The target is a PAS fold-containing protein from Chitinophaga.

Target sequence: MDSKELFINGGETGQMMHIYQWKNNIIGTPDTWPPHLRTCVRIMLTSVQPMFIWWGEQFIHLYNDAFIPFAGKGHPAIMGRPAAEIWPDEWGRLSPVATAAVVENAGSFIKSSYFLLKKEEDTEELSYAFSYSPIIGPDNIVDGLLCVYNNYLNPIMGHRETLEVPVVENPEDVDLSTRLGK

Starting antibody Fv, numbered sequentially along each chain: VH: EVQLVESGGGLVQPGGSLRLSCAASGFTFDEYSFNWVRQAPGKGLEWVSYINGNGNRIYYADSVKGRFTISRDNAKNSLYLQMNSLRAEDTAVYYCARSPRYSFGSGNFDSSAYWGQGTLVTVSS VL: DIVMTQSPLSLPVTPGEPASISCRSSQSLQVMRPYYKLDWYLQKPGQSPQLLIYLGSNRASGVPDRFSGSGSGTDFTLKISRVEAEDVGVYYCMQSIRGSTFGQGTRLEIK

Folding the sequences together gives this model.
């Protein structure tokens, strides 16, 4: 996919990524990006949902227009920066969850107010939830996370504190071809 | 300071049961995953079981599946191993081990692995 | 079901000389570039195991710099640049991608 076509119809953030000086960024220029990153960037940029990508071991932050309100005053400077530099006060809480998603190759989410740092002086505690999904390459290595805003991860229950996750014993032994959750 | 203290070991006859406990202190217990690891006299380390922080991912070694049950009580900062249908080959020192917690991207990385002193289980008639 | 194989199983070494221990896994231990879920432990006589190397090549806190880990994919090596008397014990590699599995152990002894 041509680098120009990668960012087309991606709004303000798509244009930002198109003109960004990637040669100075540790994730390299878009023509060197692997197919699974390019696909996830297209999904993110064309989505109306707030989304971001954390790419590589430094969790380089890429985001779409719908995420801009969450970035607040950090927009546009946070594009292409390591997540730990963007949210230094929140990273101790965020990083273990993100790292677990990578290591376990399984989705996870964070309920958090970690995006409050971009408000003015009148900071309100806001409850946001983002799901974190592993981005897997053809060699079965997780190279990043695709993250999606979620107002409510369990809309049927209404009682999030009582949400129970099934215990999975030896997850690698589960035969997904027969059925999950049995 | 981080402490892990195993208890509940002892002498038991084949086919018997024991319940091992590990009392933890000095850290936020529910943020960490744990393993039980055993070592038969004069032998190497053998992993037994794993449980993650909230208890929803559990692994067993093939040698103990169906006989042993790992559990945790985060309110009591305690890890348990229920051992049923014990065999002579289960004779070992059993260690409670806290897994290192990795945090990519920032160097907020707890590379410390803590092991208790172990508790001896002897299965003999 | 990941099998971990160490060699050698016994390693007599003259003090001051280098030592090298190999560990092989039955499948790749890579979780993210450049990280591998491969750790090295030392069990000194009469003690609980202690962590030396984590994520393939990172020294744990307080571990002397004469210890180093390297490797990729399925092949890993622990090196001691100059063996000291206090390094005597059994060395284990361990994977933690899915559950955990130890290698058989390598007994390092002073000649």
């Amino acid at each position: 996919m041509d680098s120009k076509e990668l960012f087309i119809n991606g709004g303000e953030t798509g244009q930002m990524m198109h003109i960004y000086q990637w040669k100075n960024n540790i994730i390299g220029t878009p023509d060197t990006w692997p197919p699974h990153l390019r696909t996830c960037v297209r999904i993110m940029l064309t989505s109306v949902q707030p989304m971001f990508i954390w790419w590589g071991e430094q969790f380089i932050h890429l985001y779409n227009d719908a995420f801009i309100p969450f970035a607040g005053k950090g927009h546009p400077a946070i594009m292409g920066r390591p997540a730990a530099e963007i949210w230094p006060d929140e990273w101790g809480r965020l990083s273990p969850v993100a790292t677990a998603a990578v290591v376990e190759n399984a989705g996870s989410f964070i309920k958090s107010s970690y995006f409050l740092l971009k408000k003015e002086e009148d900071t309100e505690e806001l409850s946001y939830a983002f799901s974190y999904s592993p981005i897997i390459g053809p060699d079965n290595i997780v190279d990043g996370l695709l993250c999606v805003y979620n107002n409510y991860l369990n809309p049927i229950m209404g009682h999030r504190e009582t949400l129970e996750v099934p215990v999975v014993e030896n997850p690698e032994d589960v035969d997904l071809s027969t059925r999950l959750g049995k | 300071e981080v402490q892990l203290v195993e208890s509940g070991g002892g002498l038991v006859q084949p086919g018997g049961s024991l319940r091992l406990s590990c009392a933890a202190s000095g850290f936020t217990f529910d943020e960490y995953s744990f393993n039980w690891v055993r070592q038969a006299p004069g032998k190497g380390l053998e992993w037994v079981s794993y449980i993650n922080g909230n208890g929803n991912r559990i692994y067993y070694a093939d040698s103990v599946k169906g006989r042993f049950t790992i559990s945790r009580d985060n309110a009591k900062n305690s890890l348990y191993l229920q051992m049923n249908s014990l065999r002579a080959e289960d004779t070992a020192v059993y260690y409670c081990a806290r897994s290192p917690r990795y945090s990519f991207g920032s160097g907020n990385f707890d590379s410390s692995a803590y092991w208790g002193q172990g508790t001896l289980v002897t299965v003999s008639s | 079901d990941i099998v971990m194989t160490q060699s050698p199983l016994s390693l007599p070494v003259t003090p001051g000389e280098p030592a090298s221990i190999s560990c092989r896994s039955s499948q790749s231990l890579q979780v993210m570039r450049p990280y591998y879920k491969l750790d090295w432990y030392l069990q000194k006589p009469g003690q609980s195991p202690q962590l030396l190397i984590y994520l393939g090549s990172n020294r744990a806190s307080g571990v002397p710099d004469r210890f180093s880990g390297s490797g990729s994919g399925t092949d890993f090596t622990l090196k001691i640049s100059r063996v000291e008397a206090e390094d005597v014990g059994v060395y284990y590699c361990m994977q933690s991608i899915r559950g955990s599995t130890f290698g058989q152990g390598t007994r390092l002894e002073i000649k």

All structures and outcomes described here come from computation, and no affinity has been measured.

## Variant 1: light-chain R98F

Replacing light-chain R98 in CDR-L3 with phenylalanine leaves predicted affinity about the same. The arginine rests against target E172, whereas the phenylalanine finds no consistent partner, and heavy-chain Y59 also loses touch with E172. These contacts appear to contribute little. The starting design remains the baseline.

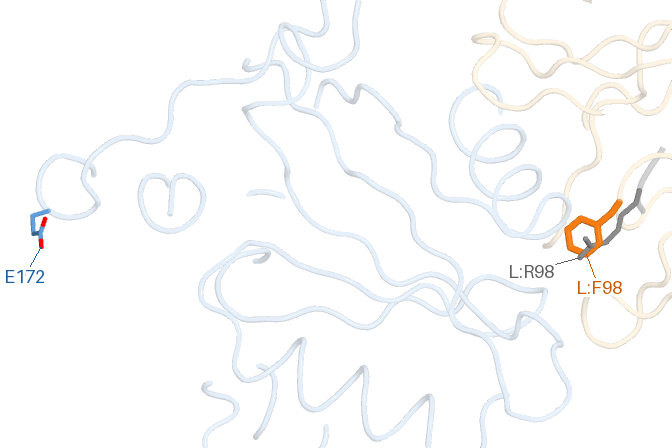
Light-chain R98F beside target E172, with the old side chain in gray, the new one in orange and target residues in blue. Dashes in these pictures mark polar contacts in a single prediction; some don't hold up in repeat predictions, and the text doesn't count them.

## Variant 2: light-chain V31I

Light-chain V31I, in CDR-L1, gives a better predicted binder. Valine only grazes target V102, I141 and V142, while isoleucine forms a backbone-to-backbone hydrogen bond with V142. The slightly larger side chain may seat the loop better against this hydrophobic patch. Heavy-chain Y59 again loses its contact with target E172. The variant becomes the baseline.

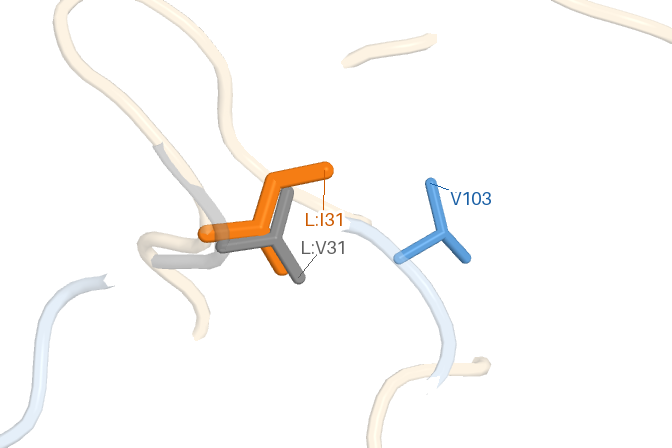
Light-chain V31I beside target V103.

## Variant 3: heavy-chain R101L/S103A

The CDR-H3 pair, heavy-chain R101L/S103A, is predicted to be harmless but no improvement. Both original residues lightly touch the target helix around P96. The leucine lies against target T99, and the alanine makes no lasting contact. Heavy-chain E31 and N52 gain contacts with target P96 and E104, respectively, but heavy-chain F104 loses its backbone hydrogen bonds to S95 and T99. Gains and losses may cancel, and neither replacement is kept.

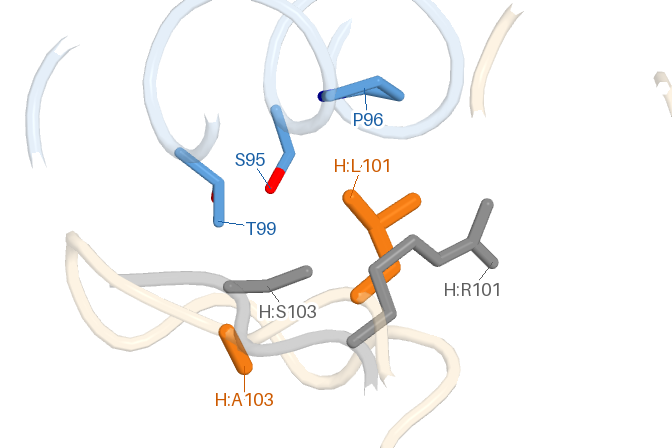
Heavy-chain R101L/S103A with target S95, P96 and T99.

## Variant 4: heavy-chain Y102S

Heavy-chain Y102S, in CDR-H3, is predicted to diminish binding greatly. The tyrosine lies against target V103, and with serine the complex can no longer be modelled reliably. A small polar residue probably lacks the nonpolar bulk needed to cover the helix or support the antibody loop. Tyrosine stays in the baseline.

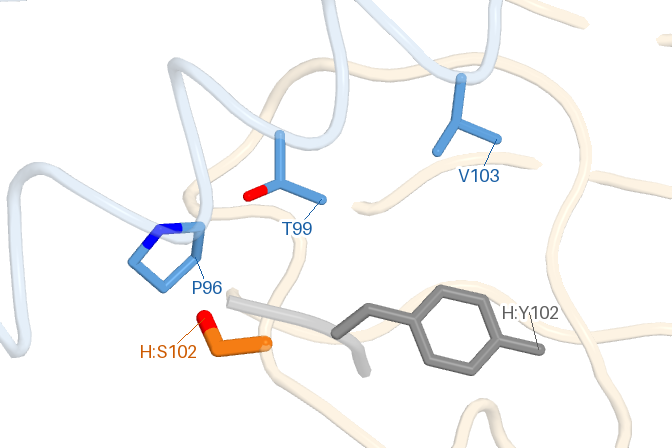
Heavy-chain Y102S, overlaid on the earlier design's pose, with target P96, T99 and V103.

## Variant 5: heavy-chain Y59H/light-chain I31Y

Combining heavy-chain Y59H in CDR-H2 with light-chain I31Y in CDR-L1 yields a far poorer predicted binder. In the baseline, the tyrosine contacts target N170 and P171, and the isoleucine backbone bonds to V142. The variant has no dependable modelled arrangement. Histidine may cover the proline less well, or the new tyrosine may crowd CDR-L1, but the effects cannot be separated. Both replacements are dropped.

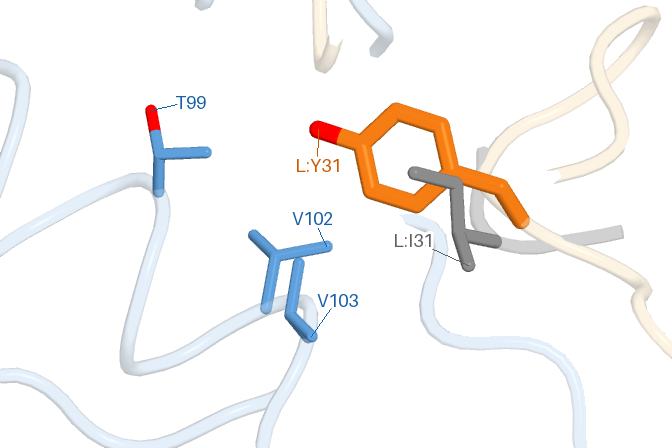
Light-chain I31Y with target T99, V102 and V103.

## Variant 6: heavy-chain Y102L/light-chain P34S

Heavy-chain Y102L in CDR-H3, together with light-chain P34S in CDR-L1, outperforms the baseline in silico. Leucine gives up the tyrosine's contact with target V103 and only brushes T99. Where proline merely rested against target E57, serine hydrogen-bonds to it through both side chain and backbone. The light-chain R33 backbone also bonds to E57, while light-chain Y35 loses its hydrogen bond there and light-chain M32 loses contact with target G56 and D143.

Unlike proline, serine has a backbone NH and a hydroxyl to offer a carboxylate, and leucine retains bulk that serine lacked at heavy-chain position 102. Neither replacement can be credited alone, and both enter the baseline.

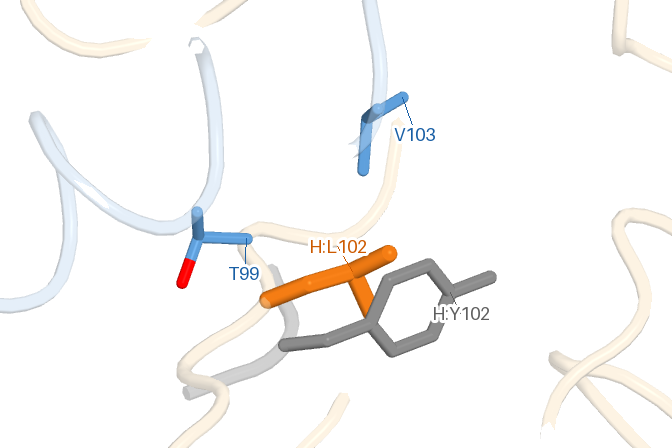
Heavy-chain Y102L with target T99 and V103.

## Variant 7: heavy-chain S106V

With heavy-chain S106V in CDR-H3, predicted affinity is essentially unchanged. Serine skims target A84 and W91, and valine skims only W91, so its added nonpolar surface seems to go largely unused. New contacts elsewhere, including heavy-chain F109 with target P96, bring no net benefit. Serine is retained.

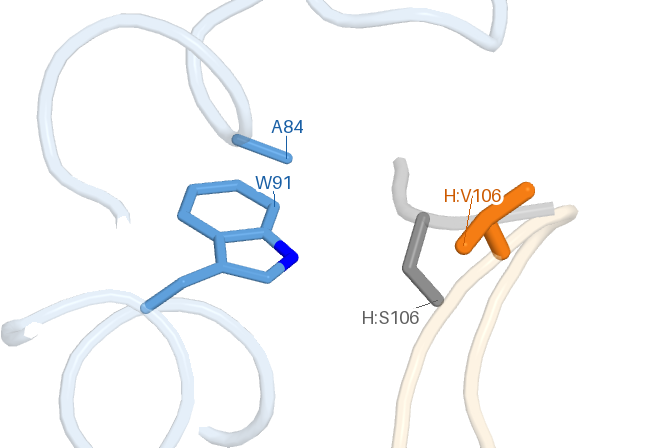
Heavy-chain S106V with target A84 and W91.

## Variant 8: heavy-chain N54D

Heavy-chain N54D, in CDR-H2, performs like the baseline in silico. Neither asparagine nor aspartate touches the target consistently, so the added negative charge apparently has no partner. The replacement is not adopted.

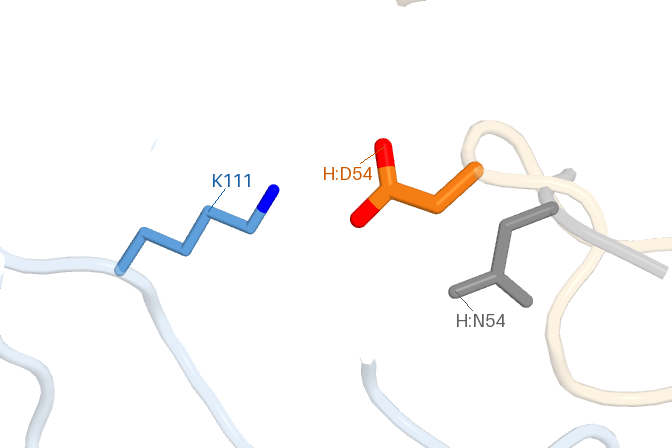
Heavy-chain N54D with target K111.

## Variant 9: heavy-chain R57M/light-chain Q30Y/R33I

Predicted affinity is much lower when heavy-chain R57M in CDR-H2 accompanies light-chain Q30Y/R33I in CDR-L1. In the baseline, heavy-chain R57 contacts target E104 and light-chain Q30 contacts I141. Light-chain R33 forms salt bridges with target D139 and D143, touches I141 and bonds to E57 through its backbone.

The variant's placement on the target is too uncertain to assign contacts. Removing positive charge opposite acidic residues is a plausible cause, as is the bulk of the new tyrosine. The baseline is unchanged.

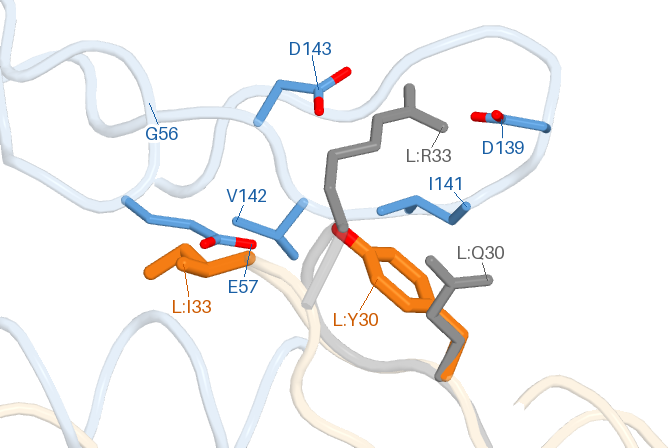
Light-chain Q30Y/R33I, overlaid on the earlier design's pose, with target G56, E57, D139, I141, V142 and D143.

## Variant 10: heavy-chain S106K/light-chain R33E

Heavy-chain S106K in CDR-H3 plus light-chain R33E in CDR-L1 is predicted to be very harmful. The lysine, like the serine before it, makes only glancing contact with target W91. The glutamate keeps the backbone hydrogen bond to target E57 but loses the arginine's salt bridges and I141 contact, and it puts a negative charge close to E57. Repulsion is a likely explanation, although the lysine may contribute. Neither replacement is carried forward.

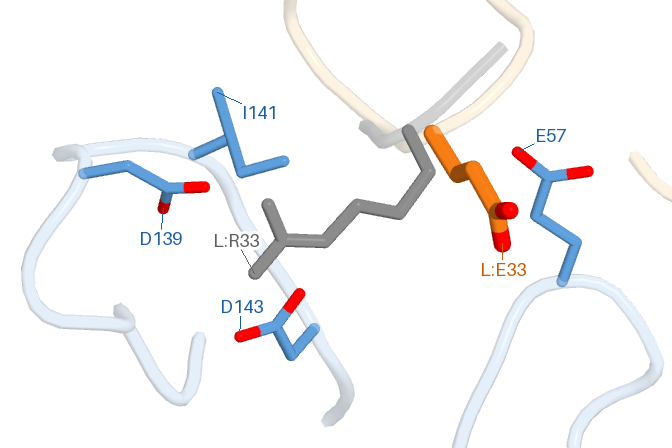
Light-chain R33E with target E57, D139, I141 and D143.

## Variant 11: heavy-chain N54K/light-chain Y35D

The pairing of heavy-chain N54K in CDR-H2 and light-chain Y35D in CDR-L1 underperforms badly in silico. The lysine just reaches target K111, where asparagine had no regular contact. The aspartate replaces a ring lying against target E57 with a like charge. The antibody shifts: heavy-chain N56 loses its V165 contact and backbone bond to V168, and heavy-chain I58 leaves V167. Either charge could be responsible for loosening the hold on this target loop, and both are discarded.

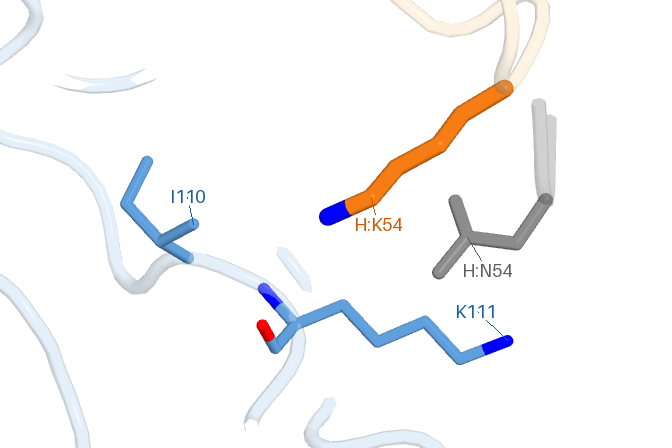
Heavy-chain N54K with target I110 and K111.

## Variant 12: heavy-chain I58R/G105L/light-chain M32V

Heavy-chain I58R/G105L with light-chain M32V makes a poorer predicted binder. In CDR-H2, arginine preserves the isoleucine's contact with target V167 and backbone bond to V168, but loses the E169 contact and the backbone bond to N170. In CDR-H3, leucine lies against target Q58, one of several residues the glycine barely reached. In CDR-L1, valine keeps the methionine's contact with target V102 but not E57, and light-chain Y35 also leaves E57.

Weaker backbone pairing and less cover for E57 could each explain the decline. The baseline stands.

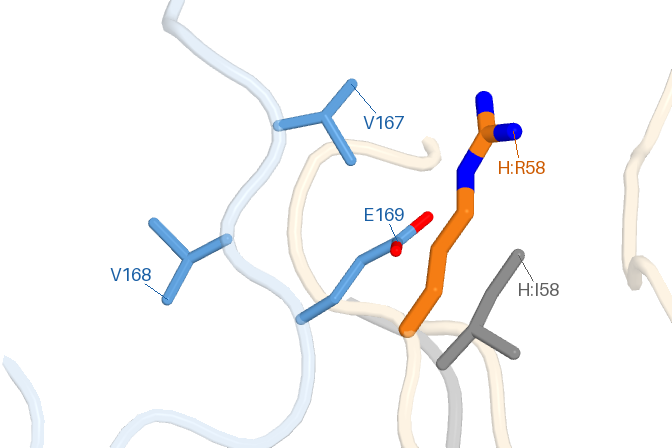
Heavy-chain I58R with target V167, V168 and E169.

## Variant 13: heavy-chain G105N

Heavy-chain G105N, in CDR-H3, is predicted to boost binding. Glycine sits loosely near target E57, Q58, F59, A84 and W91. Asparagine settles against W91 and forms a backbone hydrogen bond to it, and neighbouring heavy-chain F104 gains a backbone bond to W91 while losing contact with V103. Heavy-chain R101 also engages target P96.

A modest polar side chain may fill this space and steady the loop in a way that leucine, tried only in combination, apparently did not. G105N joins the baseline.

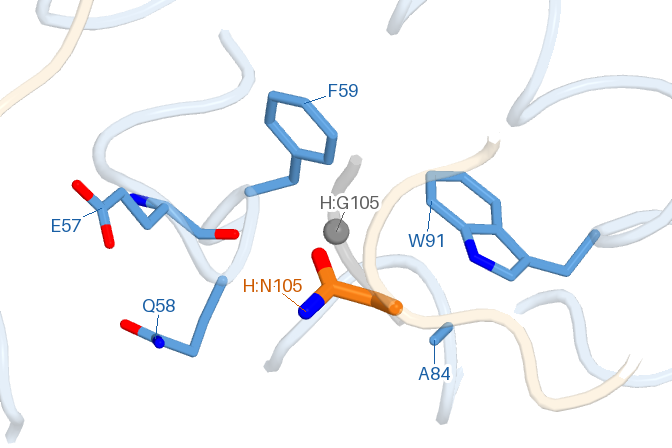
Heavy-chain G105N with target E57, Q58, F59, A84 and W91.

## Variant 14: light-chain L55A

Shortening light-chain L55 in CDR-L2 to alanine sharply lowers predicted affinity. Leucine only grazes target V103, so losing that contact hardly explains the drop. The larger changes are in CDR-H3, where heavy-chain S103 loses its hydrogen bond to target S95 and heavy-chain F104 loses its backbone bonds to S95 and T99, although new contacts appear nearby. Leucine may help hold CDR-H3 in position, and it stays in the baseline.

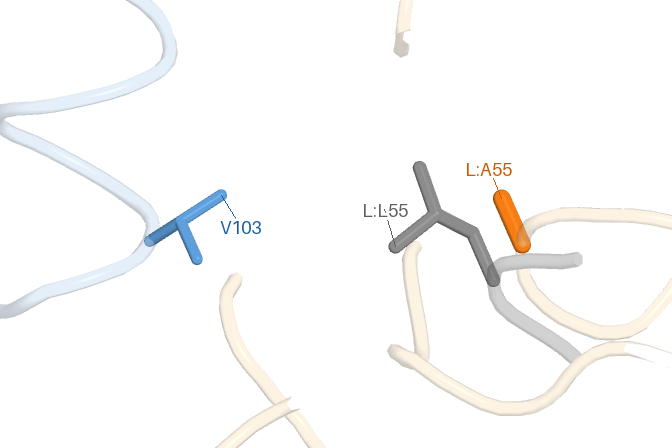
Light-chain L55A with target V103.

## Variant 15: heavy-chain S99E/S103A/light-chain R33K

Heavy-chain S99E/S103A in CDR-H3, combined with light-chain R33K in CDR-L1, is predicted to be helpful. Heavy-chain position 99 has no persistent target contact before or after. Alanine trades the serine's hydrogen bond to target S95 for nonpolar contact and still touches P96. Lysine keeps the backbone bond to target E57 but loses the arginine's I141 contact and salt bridges with D139 and D143.

The contacts do not explain the gain, and no single replacement can be credited. The salt bridges do appear dispensable, at least when positive charge is retained. All three replacements enter the baseline.

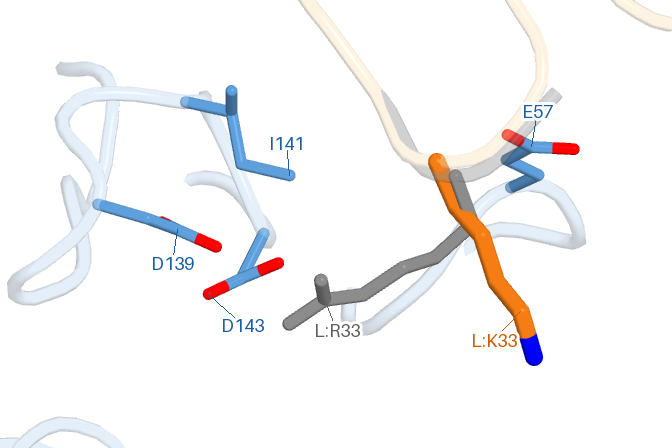
Light-chain R33K with target E57, D139, I141 and D143.

## Variant 16: light-chain R98N

Light-chain R98N, in CDR-L3, is predicted to be neutral. Asparagine contacts target E172 as arginine does, and light-chain K37 gains a hydrogen bond to the target V103 backbone. Together with R98F, this suggests a tolerant position. Arginine is retained.

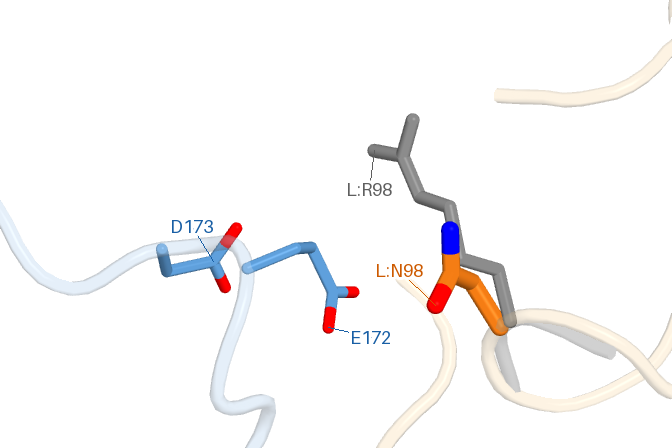
Light-chain R98N with target E172 and D173.

## Final design

Variant 15 is the best design overall, a far better predicted binder than the start, with a confidently modelled interface. It carries heavy-chain S99E/Y102L/S103A/G105N and light-chain V31I/R33K/P34S.

Final sequence: VH: EVQLVESGGGLVQPGGSLRLSCAASGFTFDEYSFNWVRQAPGKGLEWVSYINGNGNRIYYADSVKGRFTISRDNAKNSLYLQMNSLRAEDTAVYYCAREPRLAFNSGNFDSSAYWGQGTLVTVSS VL: DIVMTQSPLSLPVTPGEPASISCRSSQSLQIMKSYYKLDWYLQKPGQSPQLLIYLGSNRASGVPDRFSGSGSGTDFTLKISRVEAEDVGVYYCMQSIRGSTFGQGTRLEIK

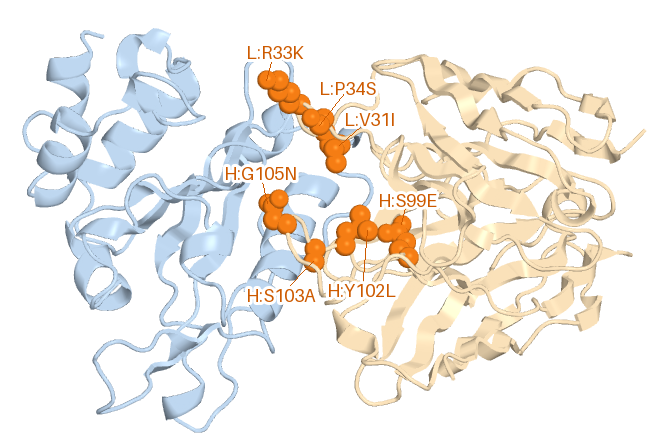
The final complex, with the target in pale blue, the antibody in pale orange and side chains that differ from the start as orange spheres.

## What the predictions favor

Along target W91 to V103, the predictions favor a well-supported CDR-H3. Heavy-chain F104 lays its ring against target F59, T99 and V102, while its backbone bonds to W91, S95 and T99. Around it, the favored heavy-chain residues are asparagine at 105, a small residue at 103 and a bulky, largely nonpolar one at 102. Light-chain L55 is best kept despite its slight direct contact.

Near target E57 and V142, the predictions favor a CDR-L1 that combines nonpolar contact with hydrogen-bond donors. The best design has light-chain I31 and M32 against target V103 and V102, respectively, with K33, S34 and Y35 around E57. A positive residue at light-chain position 33 seems preferable even without salt bridges.

Along target V165 to D173, the modelled interface relies on backbone hydrogen bonds from heavy-chain N56, I58 and Y60. The I58 side chain covers target V167, heavy-chain Y59 covers P171, and heavy-chain K65 forms a salt bridge with D173.

The predictions disfavor shrinking heavy-chain residue 102 to serine or light-chain residue 55 to alanine. On evidence from combined replacements, they also disfavor acidic residues near target E57 and disruption of the CDR-H2 backbone pairing. Light-chain position 98 tolerates varied side chains, and heavy-chain N54D and S106V are accepted, but none of these changes offers a predicted gain.